# Designing a nanobody against sporulation initiation phosphotransferase F

The target is sporulation initiation phosphotransferase F from Burkholderiaceae, possibly a single domain of it: MTKRVLIADDDDDALSCLANLLTGLGHQVAQASSGVQALDVARQFAPEVVILDLGMSPMDGLSAARALRALPEGPAMLLVALTGWGQPQHHAMTQEAGFDIHLVKPVSIDQLGFILSMTQP

The starting nanobody, numbered sequentially rather than by an antibody scheme: QVQLVESGGGLVQPRGSLRLSCAASGFTYIIDVSSWYRQAPGKEREMVSTIFISRGRTNYSDSVKGRFTISRDNAKNTVYLHMNSLKPEDTAVYYCNALDTVGFPWGQGTQVTVSS

Here is the predicted structure of the unmutated complex.
Amino acid sequence: MTKRVLIADDDDDALSCLANLLTGLGHQVAQASSGVQALDVARQFAPEVVILDLGMSPMDGLSAARALRALPEGPAMLLVALTGWGQPQHHAMTQEAGFDIHLVKPVSIDQLGFILSMTQP
Amino acid sequence: QVQLVESGGGLVQPRGSLRLSCAASGFTYIIDVSSWYRQAPGKEREMVSTIFISRGRTNYSDSVKGRFTISRDNAKNTVYLHMNSLKPEDTAVYYCNALDTVGFPWGQGTQVTVSS
């Protein structure tokens, strides 16, 4: 059903594209252009799912994930990393930072739809 | 591509127990999430339970909470669904599914039938 989804990417075109796609799937979407902004938006928006594009900065994305997990609602959030890198050591880094899911770009609408169906109502 | 093979289905009496297994093989990518779904005749496929591998978090549908348990054995790359207090409405084909970094393969399903 409808989920509150926060997406973070410093590429404005990619951010708008993903927001339009998720809105088209029937979700409520909030946008952020950095890890710091993602934290500010999360406090107000209370996202159920957070998708962080690590292309903006892997270190900022990993730090944002750790900070999101420290929020009161953080343990319940579904954290998704989007990245161009699929090596096992990169997956280990995202797992350690608190991400539940690590997706290697390009990401399909079917993958996103399936992931969003996994969260509790 | 990851291949998923379900086993452990069968005919069981009401209030009985059953353990389903989902064995994963053919790894190209790491699996992040494993799930059980079921589809009863004339109904849409529904989520039963999910386990998030890295953090061990589990989710259950309301219809199975307190009766079913999802667990995993990393050494065997196998996810289990322990089903207790079974009811006739639990009769369905049970499918396992995995999300890896690039896709979400499905198993072929195993039939569970709870007799009346």
């Amino acid at each position: 059903m409808t989920k509150r989804v926060l997406i973070a990417d410093d590429d404005d075109d990619a951010l708008s594209c993903l927001a339009n796609l998720l809105t088209g799937l029937g979700h409520q979407v909030a946008q952020a252009s950095s890890g710091v902004q993602a934290l500010d938006v999360a406090r107000q928006f209370a996202p159920e799912v957070v998708i962080l594009d690590l292309g903006m900065s892997p270190m900022d994305g990993l730090s944002a994930a750790r900070a999101l997990r420290a929020l009161p609602e953080g343990p319940a959030m579904l954290l998704v990393a989007l990245t161009g890198w699929g090596q096992p050591q990169h997956h280990a880094m995202t797992q350690e930072a608190g991400f539940d899911i690590h997706l290697v770009k390009p990401v399909s609408i079917d993958q996103l739809g399936f992931i969003l169906s996994m969260t509790q109502p | 591509q990851v291949q998923l093979v379900e086993s452990g289905g069968g005919l069981v009496q009401p209030r009985g127990s059953l353990r389903l297994s989902c064995a994963a093989s053919g790894f190209t990518y790491i699996i992040d999430v494993s799930s059980w779904y079921r589809q009863a005749p004339g109904k849409e496929r529904e989520m039963v339970s999910t386990i998030f591998i890295s953090r061990g978090r589990t989710n259950y549908s309301d219809s199975v909470k307190g009766r079913f348990t999802i667990s995993r054995d990393n050494a065997k790359n196998t996810v289990y669904l322990h089903m207790n207090s079974l009811k006739p409405e639990d009769t369905a084909v049970y499918y396992c599914n995995a999300l890896d970094t690039v896709g979400f393969p499905w198993g072929q399903g195993t039939q569970v039938t709870v007799s009346s």

All structures and binding effects described here are predicted by computation, and none is measured in a laboratory.

## Trial 1: F52→Y, R55→G and D100→E

With F52→Y, R55→G and D100→E in the binder, predicted affinity is lower than at the start. In CDR2, Y52 keeps the phenylalanine's contact with target L78 and also reaches M118 and P121. In CDR3, E100 gains a backbone hydrogen bond to target Q111. Glycine at 55, however, gives up the arginine's salt bridge to target D100. That loss may outweigh the gains, although this trial cannot separate the changes. The starting design stays.

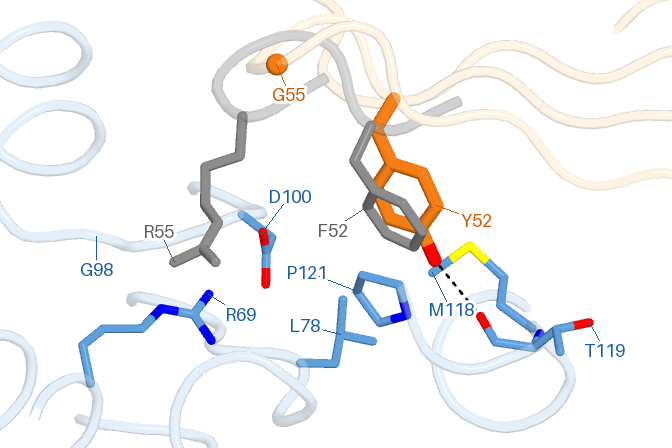
F52→Y and R55→G near target R69, L78, D100 and M118, with old side chains gray, new ones orange and target residues blue. Here and below, any dashes link polar atoms that lie close in one sampled model; the discussion ignores those that don't recur across predictions.

## Trial 2: D32→N, S35→L and R55→K

Computed binding goes down when D32→N, S35→L and R55→K are made together. In CDR1, N32 still bonds to the backbone of target H102 but lacks the aspartate's hydrogen bond to H91. L35 meets target F114 while binder Y37 loses touch with it, and K55 finds no lasting partner. Weaker polar anchoring is a possible cause, and none of the changes is kept.

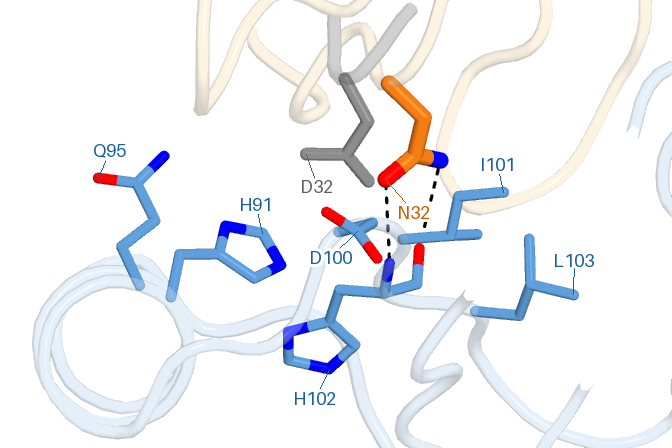
D32→N beside target H91, I101 and H102.

## Trial 3: N59→Q

N59→Q leaves predicted affinity about the same. The longer CDR2 amide still lies against target Q120 and adds a hydrogen bond to its backbone. Near the end of the target chain, such a bond may be worth little more than the bonds to water it replaces. N59 remains.

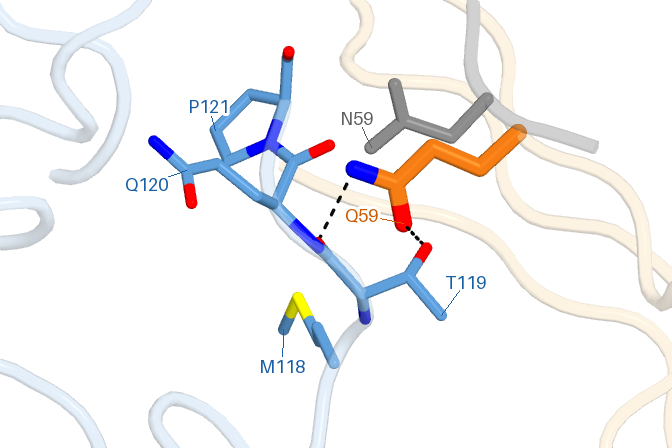
N59→Q near target T119, Q120 and P121.

## Trial 4: F52→L

Predicted affinity is higher with F52→L. Leucine preserves the hydrophobic contact with target L78 and also touches target D100, while binder R55 gains a hydrogen bond to the backbone of M77. The smaller side chain probably lets CDR2 settle more snugly than an aromatic ring does. This becomes the best design so far.

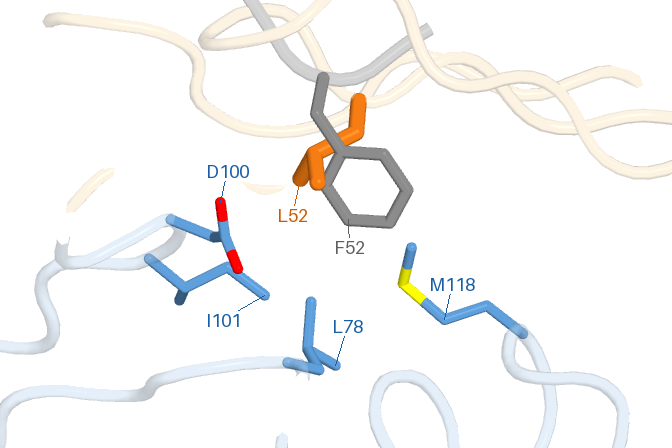
F52→L among target L78, D100 and I101.

## Trial 5: D32→Q and N97→Y

D32→Q with N97→Y sends computed binding down relative to the best design so far. Q32 retains the hydrogen bonds to target H91 and the H102 backbone, and Y97 rests against target F114, which the asparagine only grazed. Yet binder F104 loses F114, and binder L99 and V102 lose target L103 and V104. The tyrosine may crowd its CDR3 neighbours, or the missing charge at 32 may matter. Both changes are dropped.

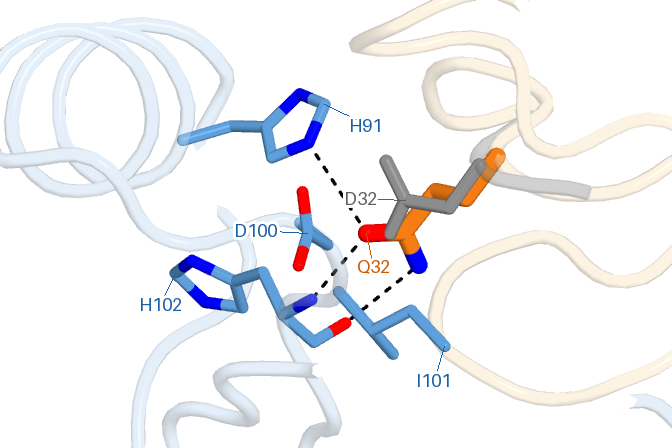
D32→Q beside target H91, I101 and H102.

## Trial 6: G56→D, T101→E and F104→I

Together, G56→D, T101→E and F104→I make computed binding go up. E101 keeps the threonine's backbone pairing with target V104 and adds close contact with that residue. I104 spreads over target D110, Q111 and F114, where the phenylalanine in the preceding design met only F114. Position 56 has no stable contact before or after, and binder D32 trades its hydrogen bond to target H91 for one to H102.

A closer CDR3 fit is a reasonable explanation, but no single change can take the credit. All three are carried forward.

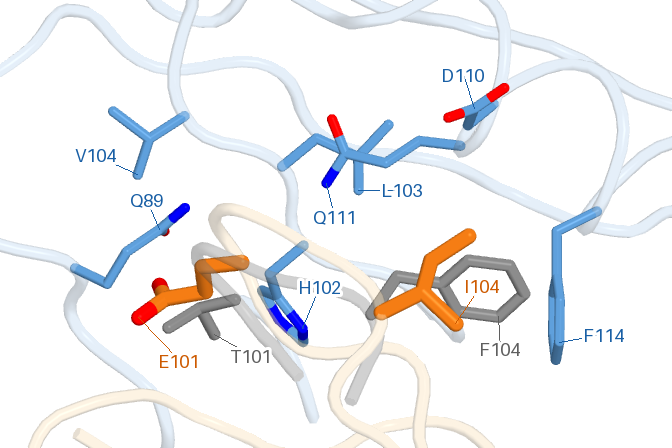
T101→E and F104→I with target H102, V104, D110, Q111 and F114.

## Trial 7: I30→P and I104→L

The pair I30→P and I104→L gives higher predicted affinity than the best design so far. P30 stays against target H91 but leaves H102, and L104 stays against target D110 and F114 but leaves Q111. The gains appear along CDR1: D32 recovers its hydrogen bond to target H91, V33 meets I101, and S35 meets F114. Proline restricts the backbone and may hold the loop in a useful shape, though the leucine could contribute too. Both changes are kept.

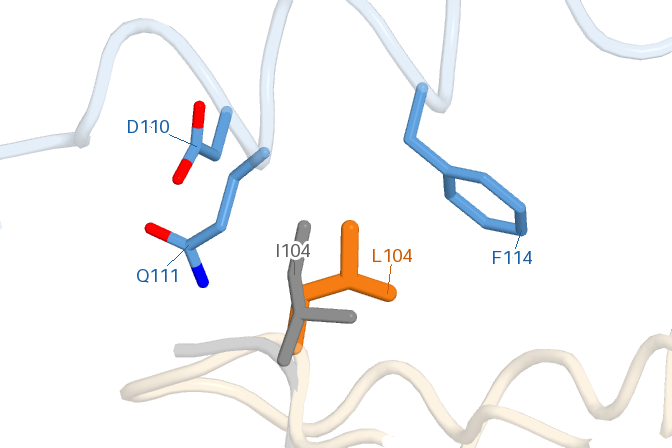
I104→L beside target D110, Q111 and F114.

## Trial 8: R55→K

On its own, R55→K makes no real difference to computed binding. Lysine keeps the salt bridge to target D100 and, like arginine, sits near the positive R69. It loses the hydrogen bonds to the backbone of target P75 and M77, which suggests that charge matters more here than those bonds. It also hints that lysine alone does not explain trial 2, although the surrounding design differs. R55 is retained.

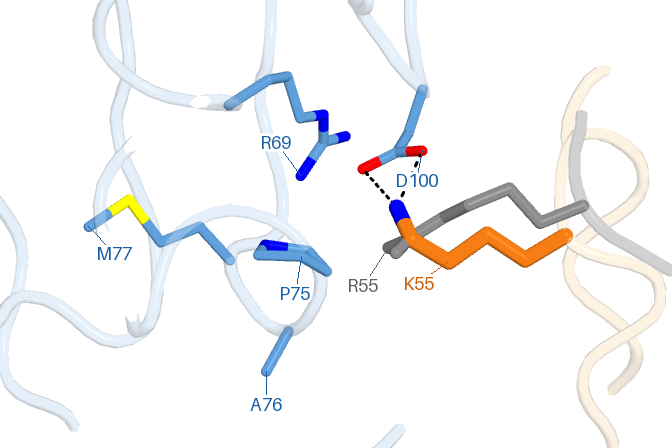
R55→K near target R69, P75, M77 and D100.

## Trial 9: S35→R, N97→S and D100→N

Predicted affinity is lower for the combination S35→R, N97→S and D100→N. R35 adds hydrogen bonds to target S117 and the F114 backbone, while S97, like the asparagine before it, only brushes F114. Binder N100 loses the backbone hydrogen bond to target Q111, and binder E101 slips off L103. A looser CDR3, or the cost of placing a large charged group beside F114, could offset the new bonds. The changes are discarded.

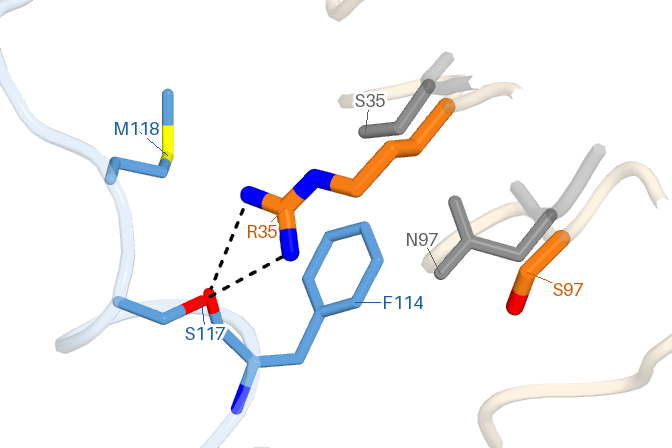
S35→R and N97→S near target F114, S117 and M118.

## Trial 10: S35→D, L52→K and R57→E

Computed binding goes down sharply with S35→D, L52→K and R57→E, and the complex cannot be modelled reliably. The new contacts are therefore unknown. In the best design so far, S35 touches target F114, L52 lies on L78, and R57 skims P75 and A76. Putting charges against the hydrophobic F114 and L78 is plausibly costly, because charged groups must shed water to sit there. Nothing is carried forward.

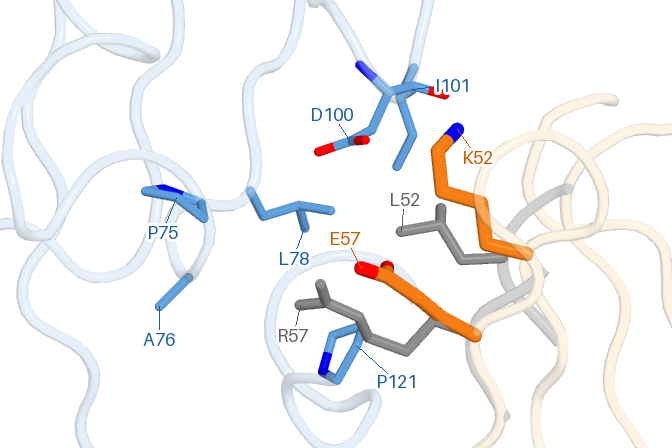
L52→K and R57→E, laid onto the earlier design's pose, near target P75, A76, L78 and D100.

## Trial 11: S35→D

S35→D alone makes predicted affinity much lower. Aspartate still touches target F114, but the ring offers no partner for its charge. Nearby, binder P30 leaves target H91, and D32 loses its hydrogen bonds to H91 and the H102 backbone. A poorly accommodated charge seems to unsettle CDR1, and it could account for much of the drop in trial 10. S35 stays.

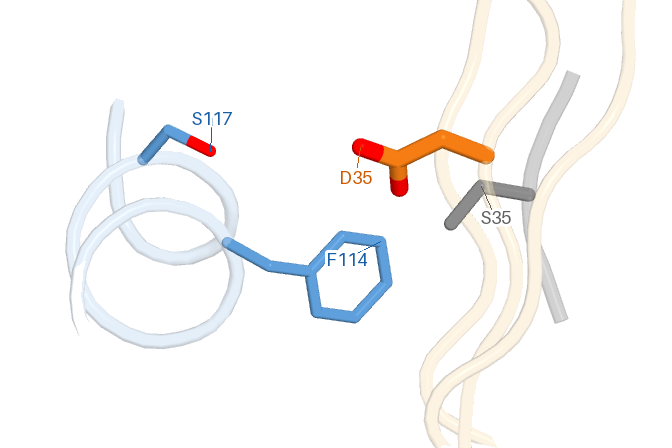
S35→D beside target F114 and S117.

## Trial 12: R55→E and L99→V

With R55→E and L99→V, computed binding goes down a long way. E55 replaces the salt bridge to target D100 with a pairing of like charges. In CDR3, L99 fills a largely hydrophobic patch formed by target I101, L103, Q111, F114 and I115, whereas the shorter valine reaches only F114 and I115. Repulsion and an underfilled patch are both likely costs, and neither change is adopted.

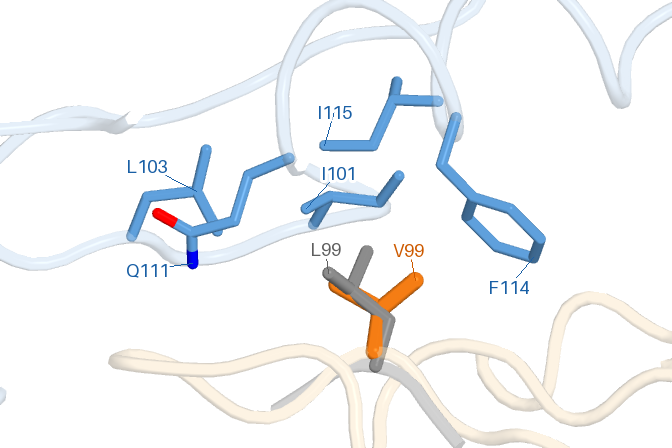
L99→V among target I101, L103, Q111, F114 and I115.

## Trial 13: R57→G, E101→R and V102→F

R57→G, E101→R and V102→F yield lower predicted affinity. G57 forfeits only faint contacts with target P75 and A76. R101 keeps the backbone pairing with target V104 but loses L103, while F102 gains contact with target W85 and V104. These contacts do not clearly explain the decline, though the charge reversal at 101 or a more flexible CDR2 may play a part. The best design so far is unchanged.

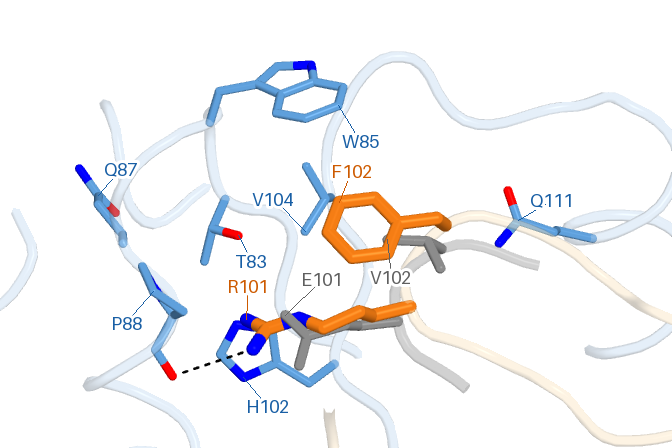
E101→R and V102→F near target W85, H102 and V104.

## Trial 14: S35→I, R57→I and L104→Y

Predicted affinity is far lower after S35→I, R57→I and L104→Y, and the binder shifts on the target. I35 still touches target F114, and I57 now lies along M118, T119 and Q120. But Y104 lacks the leucine's hold on target D110 and F114, binder L52 leaves L78, and binder S54 loses its hydrogen bond to target D100. The new contacts apparently fail to repay those lost in the move, so the variant is set aside.

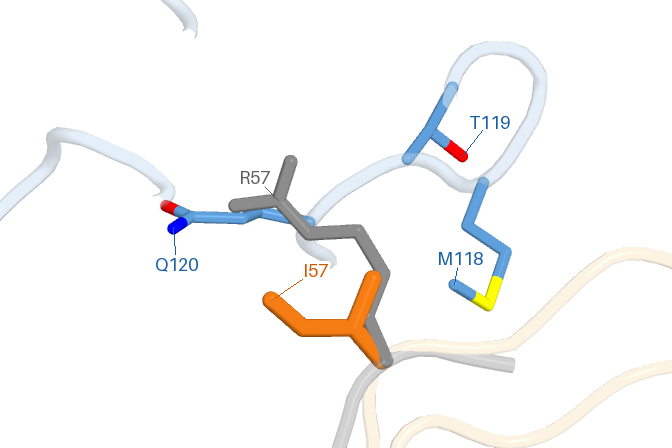
R57→I near target M118, T119 and Q120, with the old binder laid onto the new pose.

## Trial 15: R57→H, L99→I and G103→S

Computed binding goes down steeply under R57→H, L99→I and G103→S. H57 and S103 make no lasting contact, but their predecessors hardly reached the target either. The clearer loss is at binder position 99, where isoleucine keeps only F114 of the leucine's patch. Isoleucine is the same size as leucine but branches nearer the backbone, so shape may matter as much as hydrophobicity. None of the three is retained.

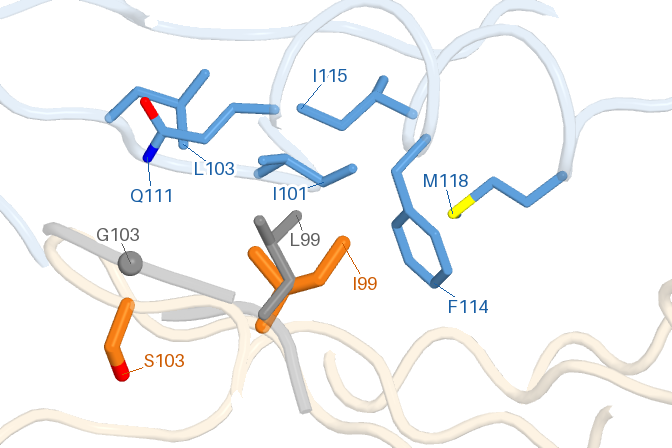
L99→I and G103→S near target I101, L103, Q111, F114 and I115.

## Trial 16: D32→S, L99→V and E101→Y

The set D32→S, L99→V and E101→Y has much lower predicted affinity. S32 keeps the bond to the target H102 backbone but loses the one to H91, which binder Y101 now hydrogen-bonds instead. Valine at 99 again gives up target I101, L103 and Q111. Sharing this change with trial 12 makes it a strong suspect, though neither trial isolates it. The best design so far stands.

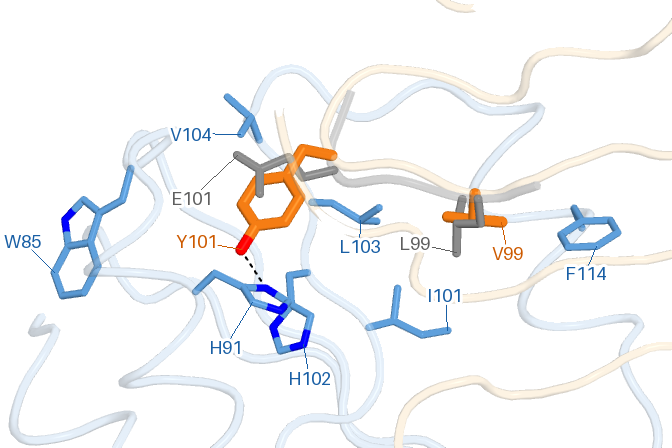
E101→Y and L99→V with target H91, I101, H102, V104 and F114.

## Trial 17: L99→Y

By itself, L99→Y sends computed binding far down. Tyrosine touches target I101, F114 and I115 and adds a hydrogen bond to the H102 backbone, but it loses L103 and Q111. Binder S35 also leaves target F114, and binder D100 loses its backbone bond to Q111. The patch appears to suit leucine's shape closely, with the larger ring disturbing the contacts around it. L99 stays.

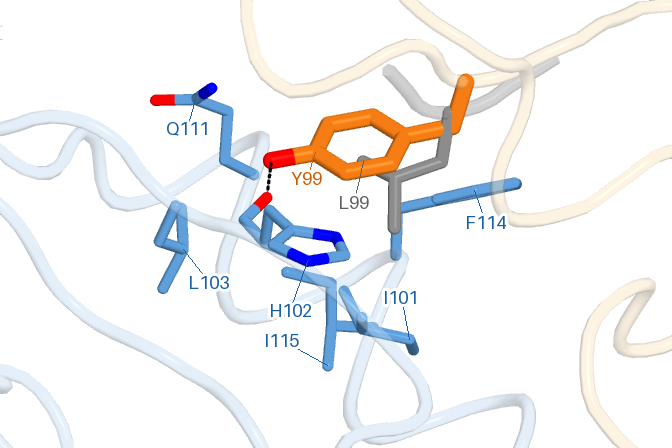
L99→Y among target I101, H102, L103, F114 and I115.

## Trial 18: R57→M, N59→H and L99→Q

R57→M, N59→H and L99→Q make predicted affinity much lower, and no trustworthy arrangement of the complex emerges. Binder R57 and N59 had only marginal contacts, with target P75 and A76 and with T119 and Q120 respectively. A polar amide in the hydrophobic site of L99 is therefore the likeliest cause, although no modelled contacts can confirm it. The changes are not kept.

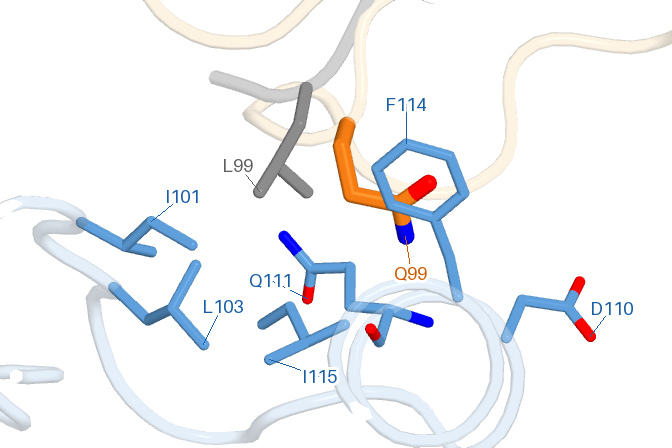
L99→Q, laid onto the earlier design's pose, near target I101, L103, F114 and I115.

## The final design

The best design overall comes from trial 7 and differs from the start by I30→P, F52→L, G56→D, T101→E and F104→L. Its predicted affinity is far higher than the starting nanobody's, and its interface is modelled with confidence.

Final sequence: QVQLVESGGGLVQPRGSLRLSCAASGFTYPIDVSSWYRQAPGKEREMVSTILISRDRTNYSDSVKGRFTISRDNAKNTVYLHMNSLKPEDTAVYYCNALDEVGLPWGQGTQVTVSS

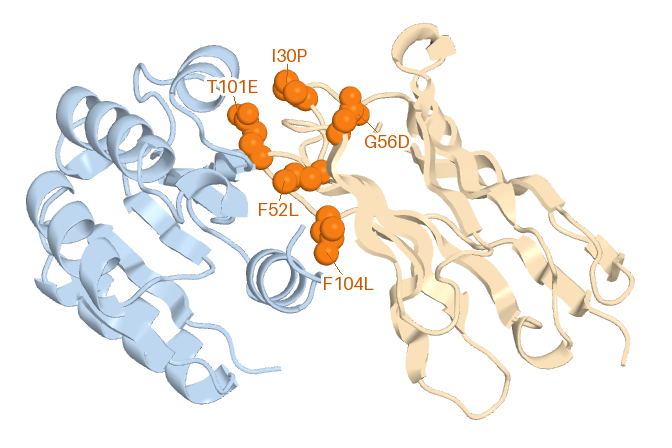
The final complex, with the target pale blue, the binder pale orange and the side chains that differ from the start as orange spheres.

## What this target wants from a binder

The predictions favor leucine at binder position 99, fitted against target I101, L103, Q111, F114 and I115. Every variant that replaces it fares far worse, though only tyrosine is tested alone. Binder V33, S35, Y37 and L104 complete the cover around target F114, with small, neutral serine preferred at 35.

In CDR2, the predictions favor leucine at 52 against target L78 and a positive side chain, arginine or lysine, at 55 to pair with target D100. Along the target's strand, they favor binder D32 bonding to the H102 backbone and nearby H91, and binder E101 pairing through its backbone with V104. P30, D56, E101 and L104 arrive in groups, so their separate contributions remain uncertain.

The modelled results argue against aspartate at 35 and, less directly, against bulk there or removing the positive charge at 55. They also warn against accepting an extra hydrogen bond or aromatic contact when it disrupts the hydrophobic fit around target L103 and F114.